# Edits to a minibinder against an HTH arsR-type domain-containing protein

The target was the HTH arsR-type domain-containing protein from Ktedonospora formicarum.

Target sequence: MDRVARQLKALVDPFRLHLLQILAQANETLCVSEIVQRCTLAQPAISCHLCILRDMGLVGVTKQGAYAYYSVKAETLAEVGPWQTRHR

Starting binder sequence: PPRIRLRDLIRETRRALREEAPDVREEVIEEAFEEFIEAVGDEEDREVDEEEAERYVKYIILLVVNLLAAAARRRSQ

Here is the predicted structure of the unmutated complex.
Amino acid sequence: MDRVARQLKALVDPFRLHLLQILAQANETLCVSEIVQRCTLAQPAISCHLCILRDMGLVGVTKQGAYAYYSVKAETLAEVGPWQTRHR
Amino acid sequence: PPRIRLRDLIRETRRALREEAPDVREEVIEEAFEEFIEAVGDEEDREVDEEEAERYVKYIILLVVNLLAAAARRRSQ
């Protein structure tokens, strides 16, 4: 139970939820500067928060030139809720 | 052996969302849980291990995020 509680505190961080919302709303990949432009609150170390989201498997990263671009991993949604469960 | 009942996982996740993300409207949280239950079923007192519980929590969070993103797109149109 304690591991689940720690995971909940990490995942239910209000700023990380805000970042996920920004990425999901964009429906495209964004670099850090584009993410910052969409933030309603200034937050230091945004790239650290993005690394945490990547390590949790919620965000994907691709490189284009000198910049890293971030997006929500849509595959995660498909993996947990299989179509077969609904048709039982 | 598994130690977490699915309904206890749902209760704890809902509590965490309300405590840690108060800006998220209750309607969004409840809609996300309705979608979650439709996707994974709620017919039994199913127990899940820690890895499955972790995946389910991530799934619930992404359902909330998708609902928030959809609402924001409607406001910008």
């Amino acid at each position: 139970m304690d591991r689940v509680a720690r995971q909940l505190k990490a995942l239910v961080d209000p700023f990380r939820l805000h970042l996920l919302q920004i990425l999901a709303q964009a429906n495209e990949t964004l670099c850090v500067s584009e993410i910052v432009q969409r933030c309603t609150l200034a937050q230091p170390a945004i790239s650290c928060h993005l690394c945490i989201l990547r390590d949790m498997g919620l965000v994907g990263v691709t490189k284009q030139g000198a910049y890293a671009y971030y997006s929500v991993k849509a595959e995660t949604l498909a993996e947990v809720g299989p179509w077969q469960t609904r048709h039982r | 052996p598994p130690r977490i009942r699915l309904r206890d996982l749902i209760r704890e996740t809902r509590r965490a969302l309300r405590e840690e993300a108060p800006d998220v409207r209750e309607e969004v949280i409840e809609e996300a849980f309705e979608e979650f239950i439709e996707a994974v079923g709620d017919e039994e007192d199913r127990e899940v291990d820690e890895e499955e519980a972790e995946r389910y929590v991530k799934y619930i969070i992404l359902l909330v995020v998708n609902l928030l993103a959809a609402a924001a797109r409607r406001r910008s149109q």

All structures and binding effects here were computed, not measured, and may be mistaken.

Variant 1. The binder edits Leu17Lys and Glu20Ala were evaluated against the starting design, the first baseline, and the predicted effect on binding was unfavorable. Both original residues sat in helix 1 and rested against target Val12. The variant could not be placed reliably on the target, so its contacts were unknown. Putting a charge beside a hydrophobic valine while shortening a neighboring side chain may have left that valine poorly covered, but neither edit was tested alone. Both were dropped.

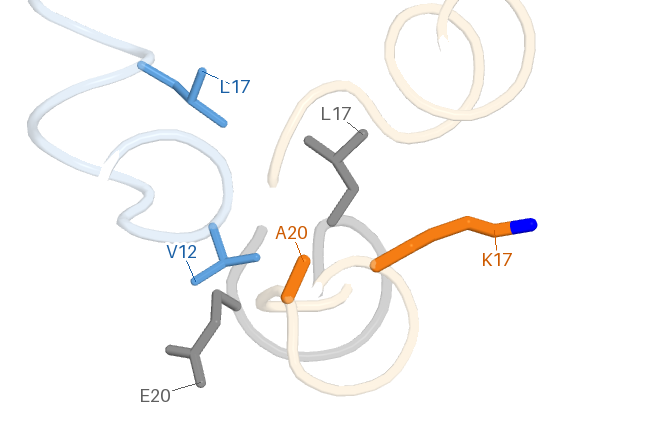
Binder edits Leu17Lys and Glu20Ala near target Val12 and Leu17, with old side chains in gray, new ones in orange and target residues in blue. The close-ups each come from a single predicted structure, whose polar contacts are dashed; the discussion ignores those that don't recur across predictions.

Variant 2. Following Ala21Asn, the target was predicted to be bound far better than by the baseline. This alanine, in the binder loop after helix 1, had only grazed target Leu17. Asparagine formed a hydrogen bond to the backbone of target Val12 and lay against target Pro14. Its short amide side chain is well suited to pairing with exposed backbone, and probably anchored the loop. The edit entered the baseline.

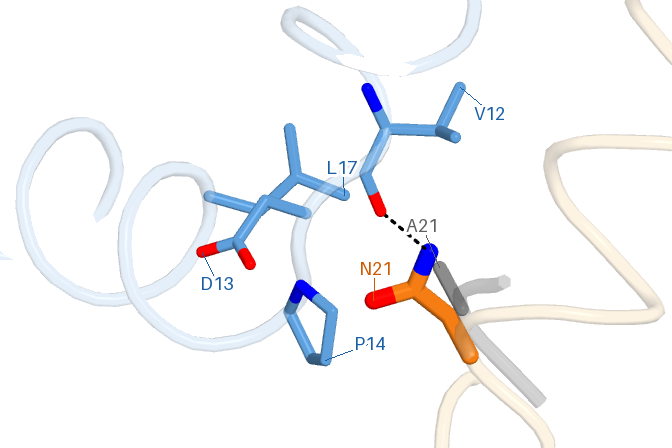
Binder edit Ala21Asn beside target Val12, Asp13, Pro14 and Leu17.

Variant 3. Per the model, Asn21Tyr probably impaired recognition of the target severely. Where the loop asparagine had engaged target Val12 and Pro14, the tyrosine variant gave no dependable bound structure. Tyrosine can also form hydrogen bonds, but its hydroxyl sits beyond a bulky ring and presumably could not serve the same backbone site. The binder kept Asn21.

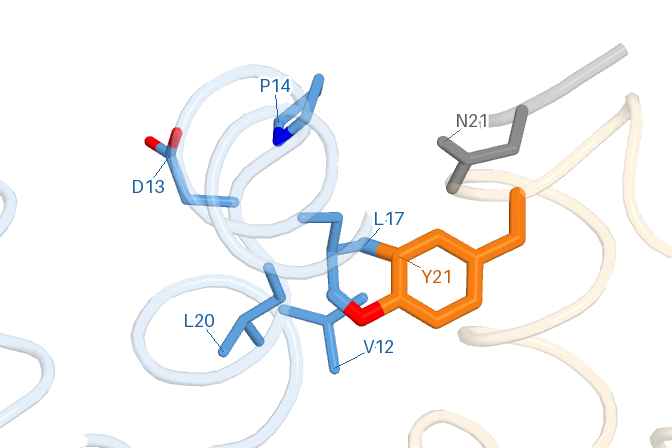
Binder edit Asn21Tyr with target Val12, Asp13, Pro14, Leu17 and Leu20.

Variant 4. With Ala69Glu and Arg73Glu, computed affinity came out far behind the baseline. Late in binder helix 3, Ala69 had touched target Ala24 and Gln25, while Arg73 had leaned on that glutamine and hydrogen-bonded to its backbone. Glu69 reached only target Ala24, and Glu73 made no lasting contact. A glutamate side chain cannot replace arginine as a hydrogen-bond donor, and may also have been too large for position 69. The two effects could not be separated, and the pair was discarded.

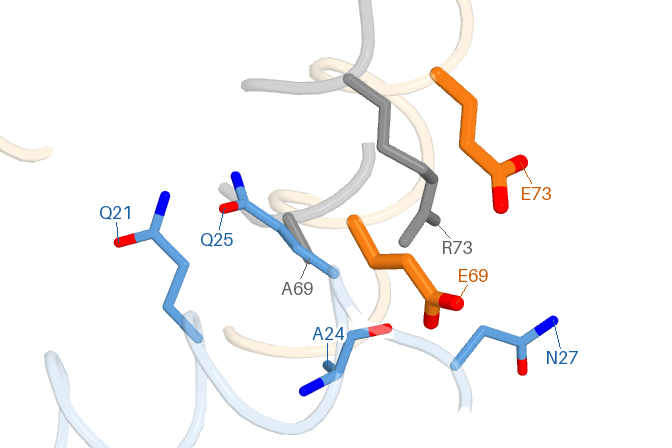
Binder edits Ala69Glu and Arg73Glu with target Gln21, Ala24, Gln25 and Asn27.

Variant 5. Lys58Ile and Leu68Asn were assessed together, and the prediction for binding was strongly unfavorable. In helix 3, binder Lys58 had lain along target Leu11, Met56 and Leu58 and hydrogen-bonded to the methionine's backbone. Isoleucine, shorter and without an amine, only brushed target Met56 and Leu58. Farther along the helix, binder Leu68 had pressed against target Gln21, which asparagine scarcely reached. Either loss could have mattered, and neither edit was kept.

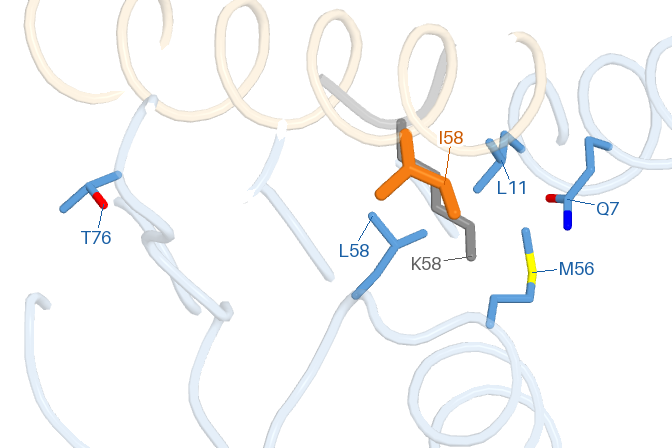
Binder edit Lys58Ile among target Gln7, Leu11, Met56, Leu58 and Thr76.

Variant 6. After Val57Thr and Ile61Phe, the target was expected to be bound much less well than by the baseline. Both original helix 3 residues had contacted target Leu11, and Ile61 had also met target Leu17. No trustworthy placement emerged for the variant. Threonine brought a hydroxyl to a hydrophobic patch and phenylalanine brought a rigid ring, so polarity, crowding or both may have been responsible. The baseline stood.

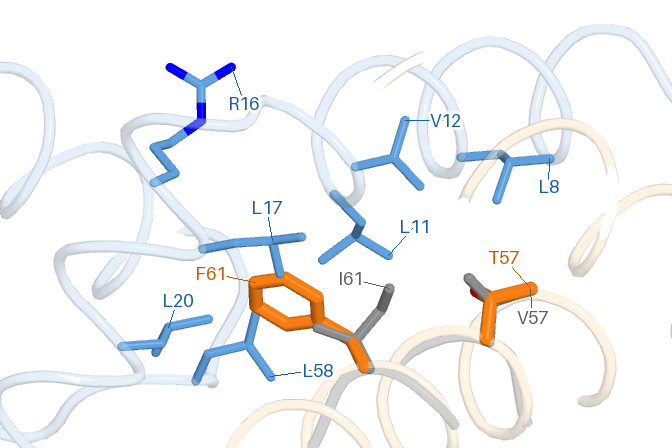
Binder edits Val57Thr and Ile61Phe, overlaid on the earlier design's pose, near target Leu8, Leu11, Val12 and Leu17.

Variant 7. According to the model, Arg46Gln with Ala69Lys probably weakened recognition greatly. Binder position 46, in a loop, had no stable contact with the target in either form. Lys69 kept target Ala24 but lost Gln25, as glutamate had, and contacts changed as far away as binder helix 1. With both charges now faring poorly at position 69, size seemed a likelier problem than sign, although each had come with a second edit. The variant was set aside.

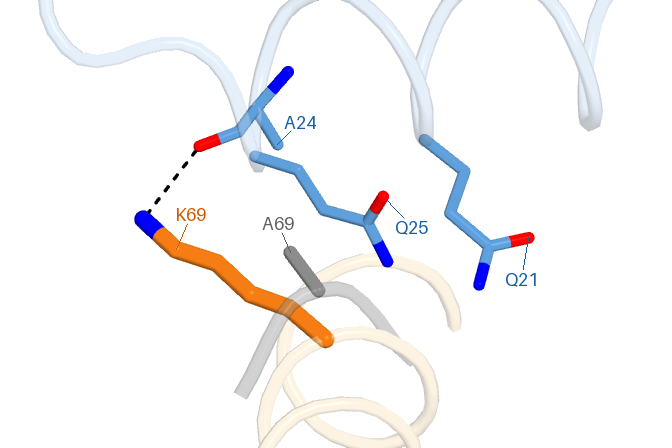
Binder edit Ala69Lys facing target Gln21, Ala24 and Gln25.

Variant 8. The predicted affinity of the Ala69Gln and Arg73Gln variant fell far short of the baseline. Binder Gln69 touched only target Ala24, while Gln73 lost the arginine's hydrogen bond to target Gln25 and merely skimmed target Asn27. The binder also shifted on the target. Neutral amides thus did not rescue this end of helix 3, suggesting that negative charge alone had not explained variant 4. Neither edit was retained.

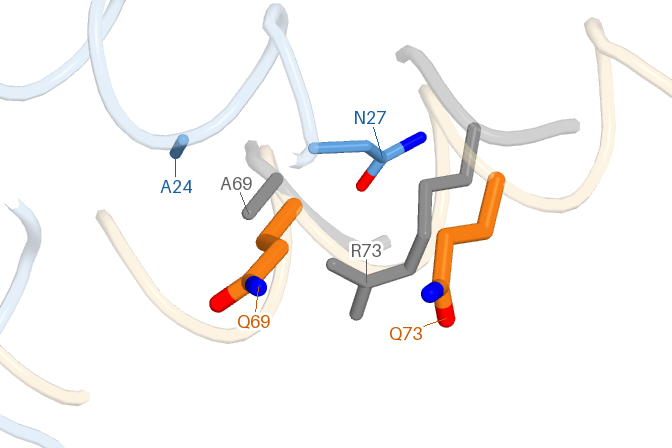
Binder edits Ala69Gln and Arg73Gln near target Ala24 and Asn27, with the old binder overlaid on the new pose.

Variant 9. Ala69Leu was evaluated alone, and the computed effect on binding was highly unfavorable. Leucine still touched target Ala24 and Gln25, so the local contacts did not explain the result. Elsewhere some contacts formed, while binder Ala16, Ala53 and Glu54 lost target Val12, Val4 and Gln7, respectively. One inference fitted all four replacements at position 69: helix 3 passed close to the target here, and a larger side chain disturbed its seating. Alanine stayed.

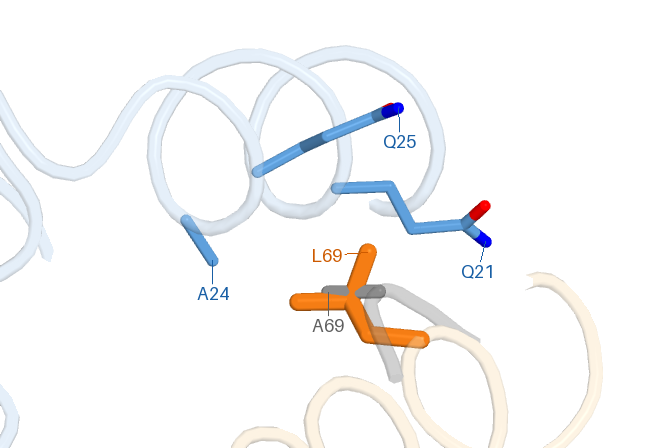
Binder edit Ala69Leu opposite target Gln21, Ala24 and Gln25.

Variant 10. Following Tyr59Phe and Val65Leu, the target was predicted to be held far more weakly than by the baseline. In helix 3, binder Tyr59 had rested on target Leu77 and Val80, and binder Val65 on target Leu20. The variant's bound arrangement was too uncertain to read. Both edits were chemically mild, one removing a hydroxyl and the other adding a carbon, and this variant alone could not show which mattered. The baseline was unchanged.

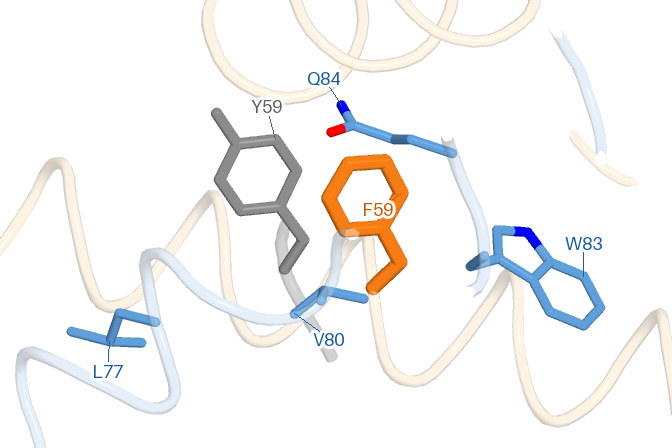
Binder edit Tyr59Phe with target Leu77, Val80, Trp83 and Gln84.

Variant 11. Per the model, Glu51Ser probably left recognition of the target intact. Neither residue at this helix 3 position made a persistent target contact, which fitted the outcome. Elsewhere, binder Val57 and Ile61 picked up target Leu8 and Val12 as binder Ala16 let go of them, so such exchanges could evidently occur with little net effect. The edit was not carried forward.

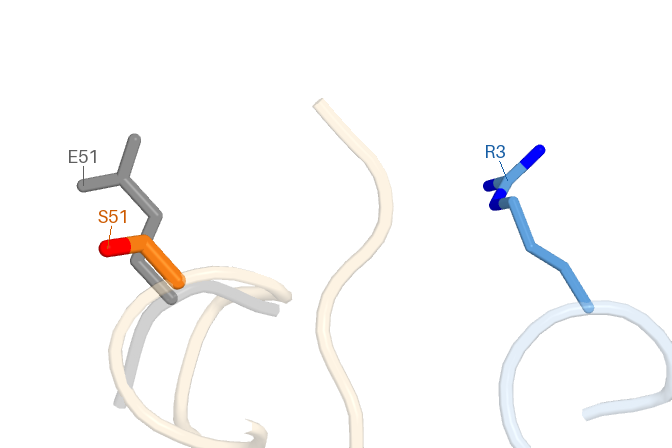
Binder edit Glu51Ser near target Arg3.

Variant 12. With Glu54Ile and Tyr59Phe, modelled affinity came out ahead of the baseline. Binder Glu54, in helix 3, had formed a salt bridge with target Arg3 and touched target Gln7. Isoleucine gave up the bridge but nestled against target Arg3, Val4 and Gln7. Binder Phe59 kept the tyrosine's contacts with target Leu77 and Val80, and binder Val57 gained target Leu8. Nonpolar packing may have been worth more than the salt bridge, although the credit belonged to the pair. The tolerance of Phe59 also cast suspicion on Val65Leu in variant 10. Both edits joined the baseline.

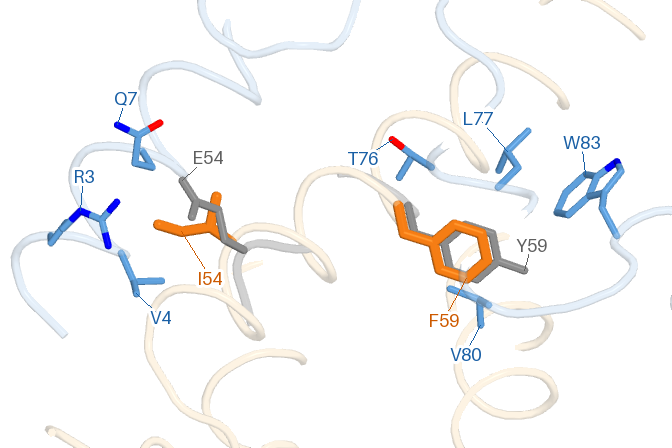
Binder edits Glu54Ile and Tyr59Phe with target Arg3, Val4, Gln7, Leu77 and Val80.

Variant 13. Val57Met and Val65Ala were evaluated together, and the predicted effect on binding was favorable. In helix 3, the longer, flexible methionine kept target Leu8 and Leu11 and extended to Val4, while Ala65 still touched target Leu20. Binder Phe59, Leu62 and Val64 gained target Trp83, Leu20 and Leu17, respectively. A smaller residue at 65 may have let the helix settle closer, consistent with the poor showing of the Leu65 variant, but neither edit was isolated. This became the baseline.

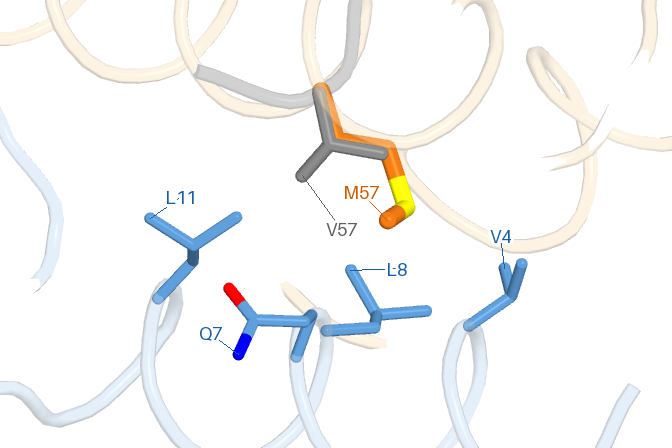
Binder edit Val57Met among target Val4, Gln7, Leu8 and Leu11.

Variant 14. After Val64Trp, the target was expected to be bound far worse than by the baseline. Tryptophan touched target Leu17 just as valine had, but its helix 3 neighbors Leu62 and Leu68 lost target Leu20 and Leu17, respectively. The large ring may have propped this stretch away from the hydrophobic surface, and new contacts with target Met1, Gln7 and Gln25 apparently did not compensate. The binder kept Val64.

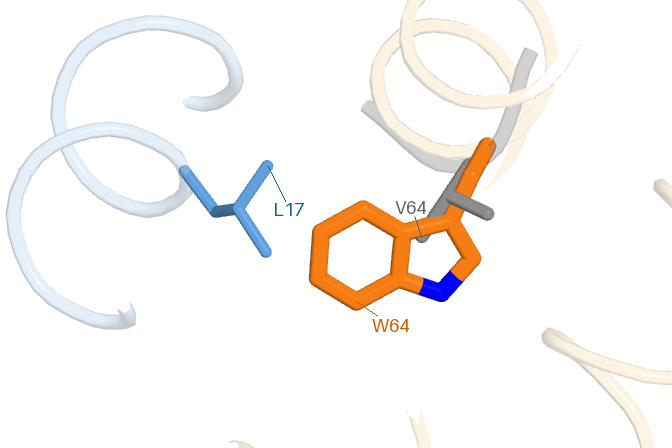
Binder edit Val64Trp beside target Leu17.

Variant 15. The model indicated that Ile61Val with Asn66Met probably left recognition about the same. In helix 3, binder Val61 preserved the isoleucine's contact with target Leu11. Binder Asn66 had been at the fringe of target Ala24 and Leu77, whereas methionine reached target Trp83. Either that added hydrophobic contact was worth little or the smaller residue at 61 offset it. Neither edit was adopted.

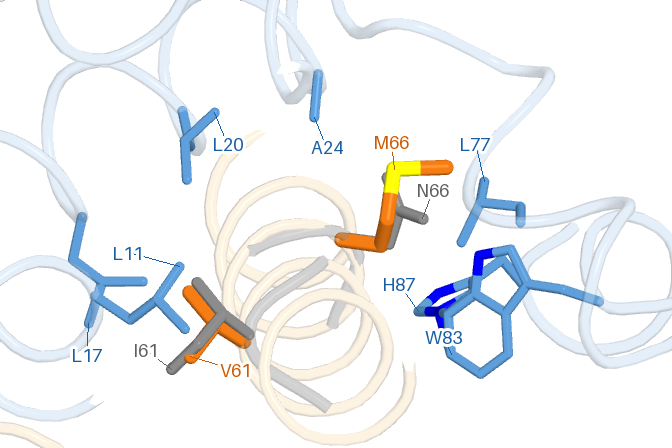
Binder edits Ile61Val and Asn66Met with target Leu11, Ala24, Leu77 and Trp83.

Variant 16. The computed affinity of the Arg11Glu and Glu51Asp variant came out about even with the baseline. Binder position 11, in helix 1, held no consistent target contact with either charge. In helix 3, Asp51 turned a glancing approach to target Arg3 into a salt bridge, while binder Phe59 lost target Trp83. Salt bridges exposed to water often contribute little, which may have applied here. The baseline remained as it was.

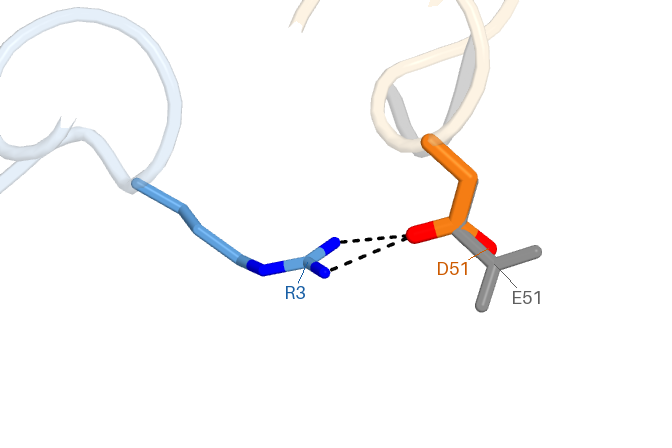
Binder edit Glu51Asp next to target Arg3.

Variant 17. Ala16Gly and Asn66Met were assessed for their effect on binding, and the prediction was neutral. In helix 1, binder Ala16 had contacted target Leu8 and Val12, whereas glycine only grazed the valine. Binder Met66 this time settled on target Leu77. A small loss and gain may have cancelled, or both positions may have mattered little. The edits were left out.

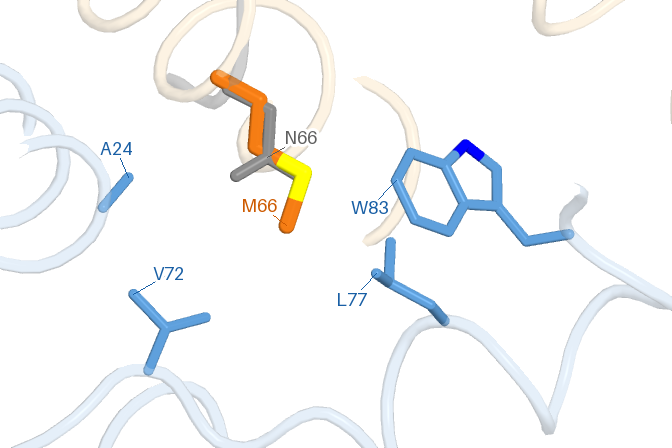
Binder edit Asn66Met with target Ala24, Val72, Leu77 and Trp83.

Variant 18. Following Asn21Phe, the target was predicted to be bound less well than by the baseline. The ring spread from the binder loop over target Val12, Asp13, Pro14 and Leu17, but the backbone hydrogen bond disappeared. Binder helix 1 also lost contacts with target Leu8 and Val12. Alanine, tyrosine and phenylalanine had now all trailed asparagine, suggesting that a well-placed amide mattered more here than broad coverage. Asn21 was retained.

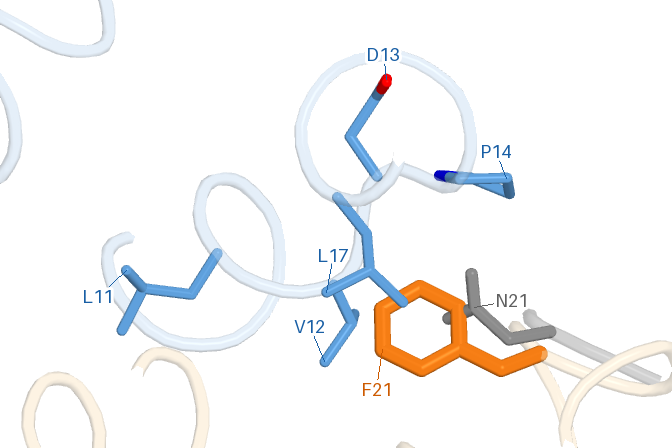
Binder edit Asn21Phe with target Leu11, Val12, Asp13, Pro14 and Leu17.

Variant 19. Per the model, Leu68Tyr probably impaired recognition of the target. In helix 3, binder Leu68 had spanned target Leu17 and Gln21, but tyrosine kept only the glutamine. A branched aliphatic side chain seemed to fit this spot better than a flat, hydroxyl-bearing ring, a preference also compatible with the Asn68 result in variant 5. The edit was dropped.

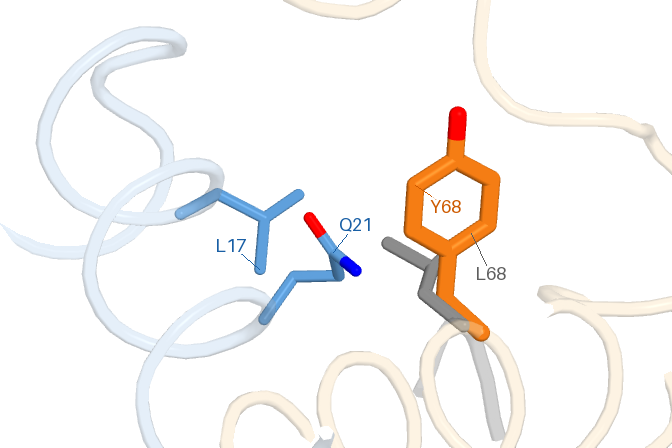
Binder edit Leu68Tyr beside target Leu17 and Gln21.

The best design overall was variant 13, which carried Ala21Asn, Glu54Ile, Val57Met, Tyr59Phe and Val65Ala. It was predicted to bind far better than the starting design, and its interface was modelled with confidence.

Final binder sequence: PPRIRLRDLIRETRRALREENPDVREEVIEEAFEEFIEAVGDEEDREVDEEEAIRYMKFIILLVANLLAAAARRRSQ

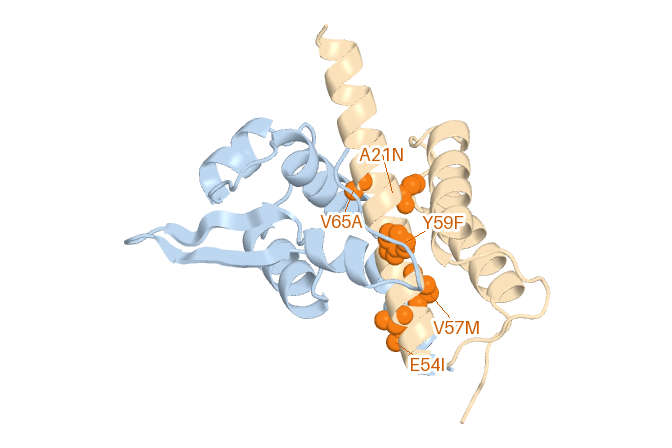
The whole final complex, with the target in pale blue, the binder in pale orange and side chains that differ from the start as orange spheres.

The predictions favored a largely hydrophobic face on binder helix 3, sized closely to the target. Ile54 and Met57 covered the target's N-terminal stretch around Val4, Leu8 and Leu11, and binder Phe59 met target Leu77, Val80 and Trp83, although all three arrived in paired edits. Aliphatic residues at binder positions 61, 62, 64 and 68 covered target leucines including Leu11, Leu17 and Leu20, while helix 1 covered target Leu8 and Val12. Alanine was preferred at binder position 69 and, less certainly, at 65.

The favored polar contacts were hydrogen bonds to the target's backbone. The clearest ran from binder Asn21 to target Val12. Binder Lys58 and Arg73 also seemed worth keeping for their bonds to target Met56 and to Ala24 and Gln25, respectively, though neither was edited alone. An added salt bridge to target Arg3 brought no evident gain. The predictions argued against aromatic rings at binder positions 21, 64 and 68 and against anything larger than alanine at 69. On the weaker evidence of paired edits, they also discouraged lysine at 17, threonine at 57 and extra bulk at 61 or 65.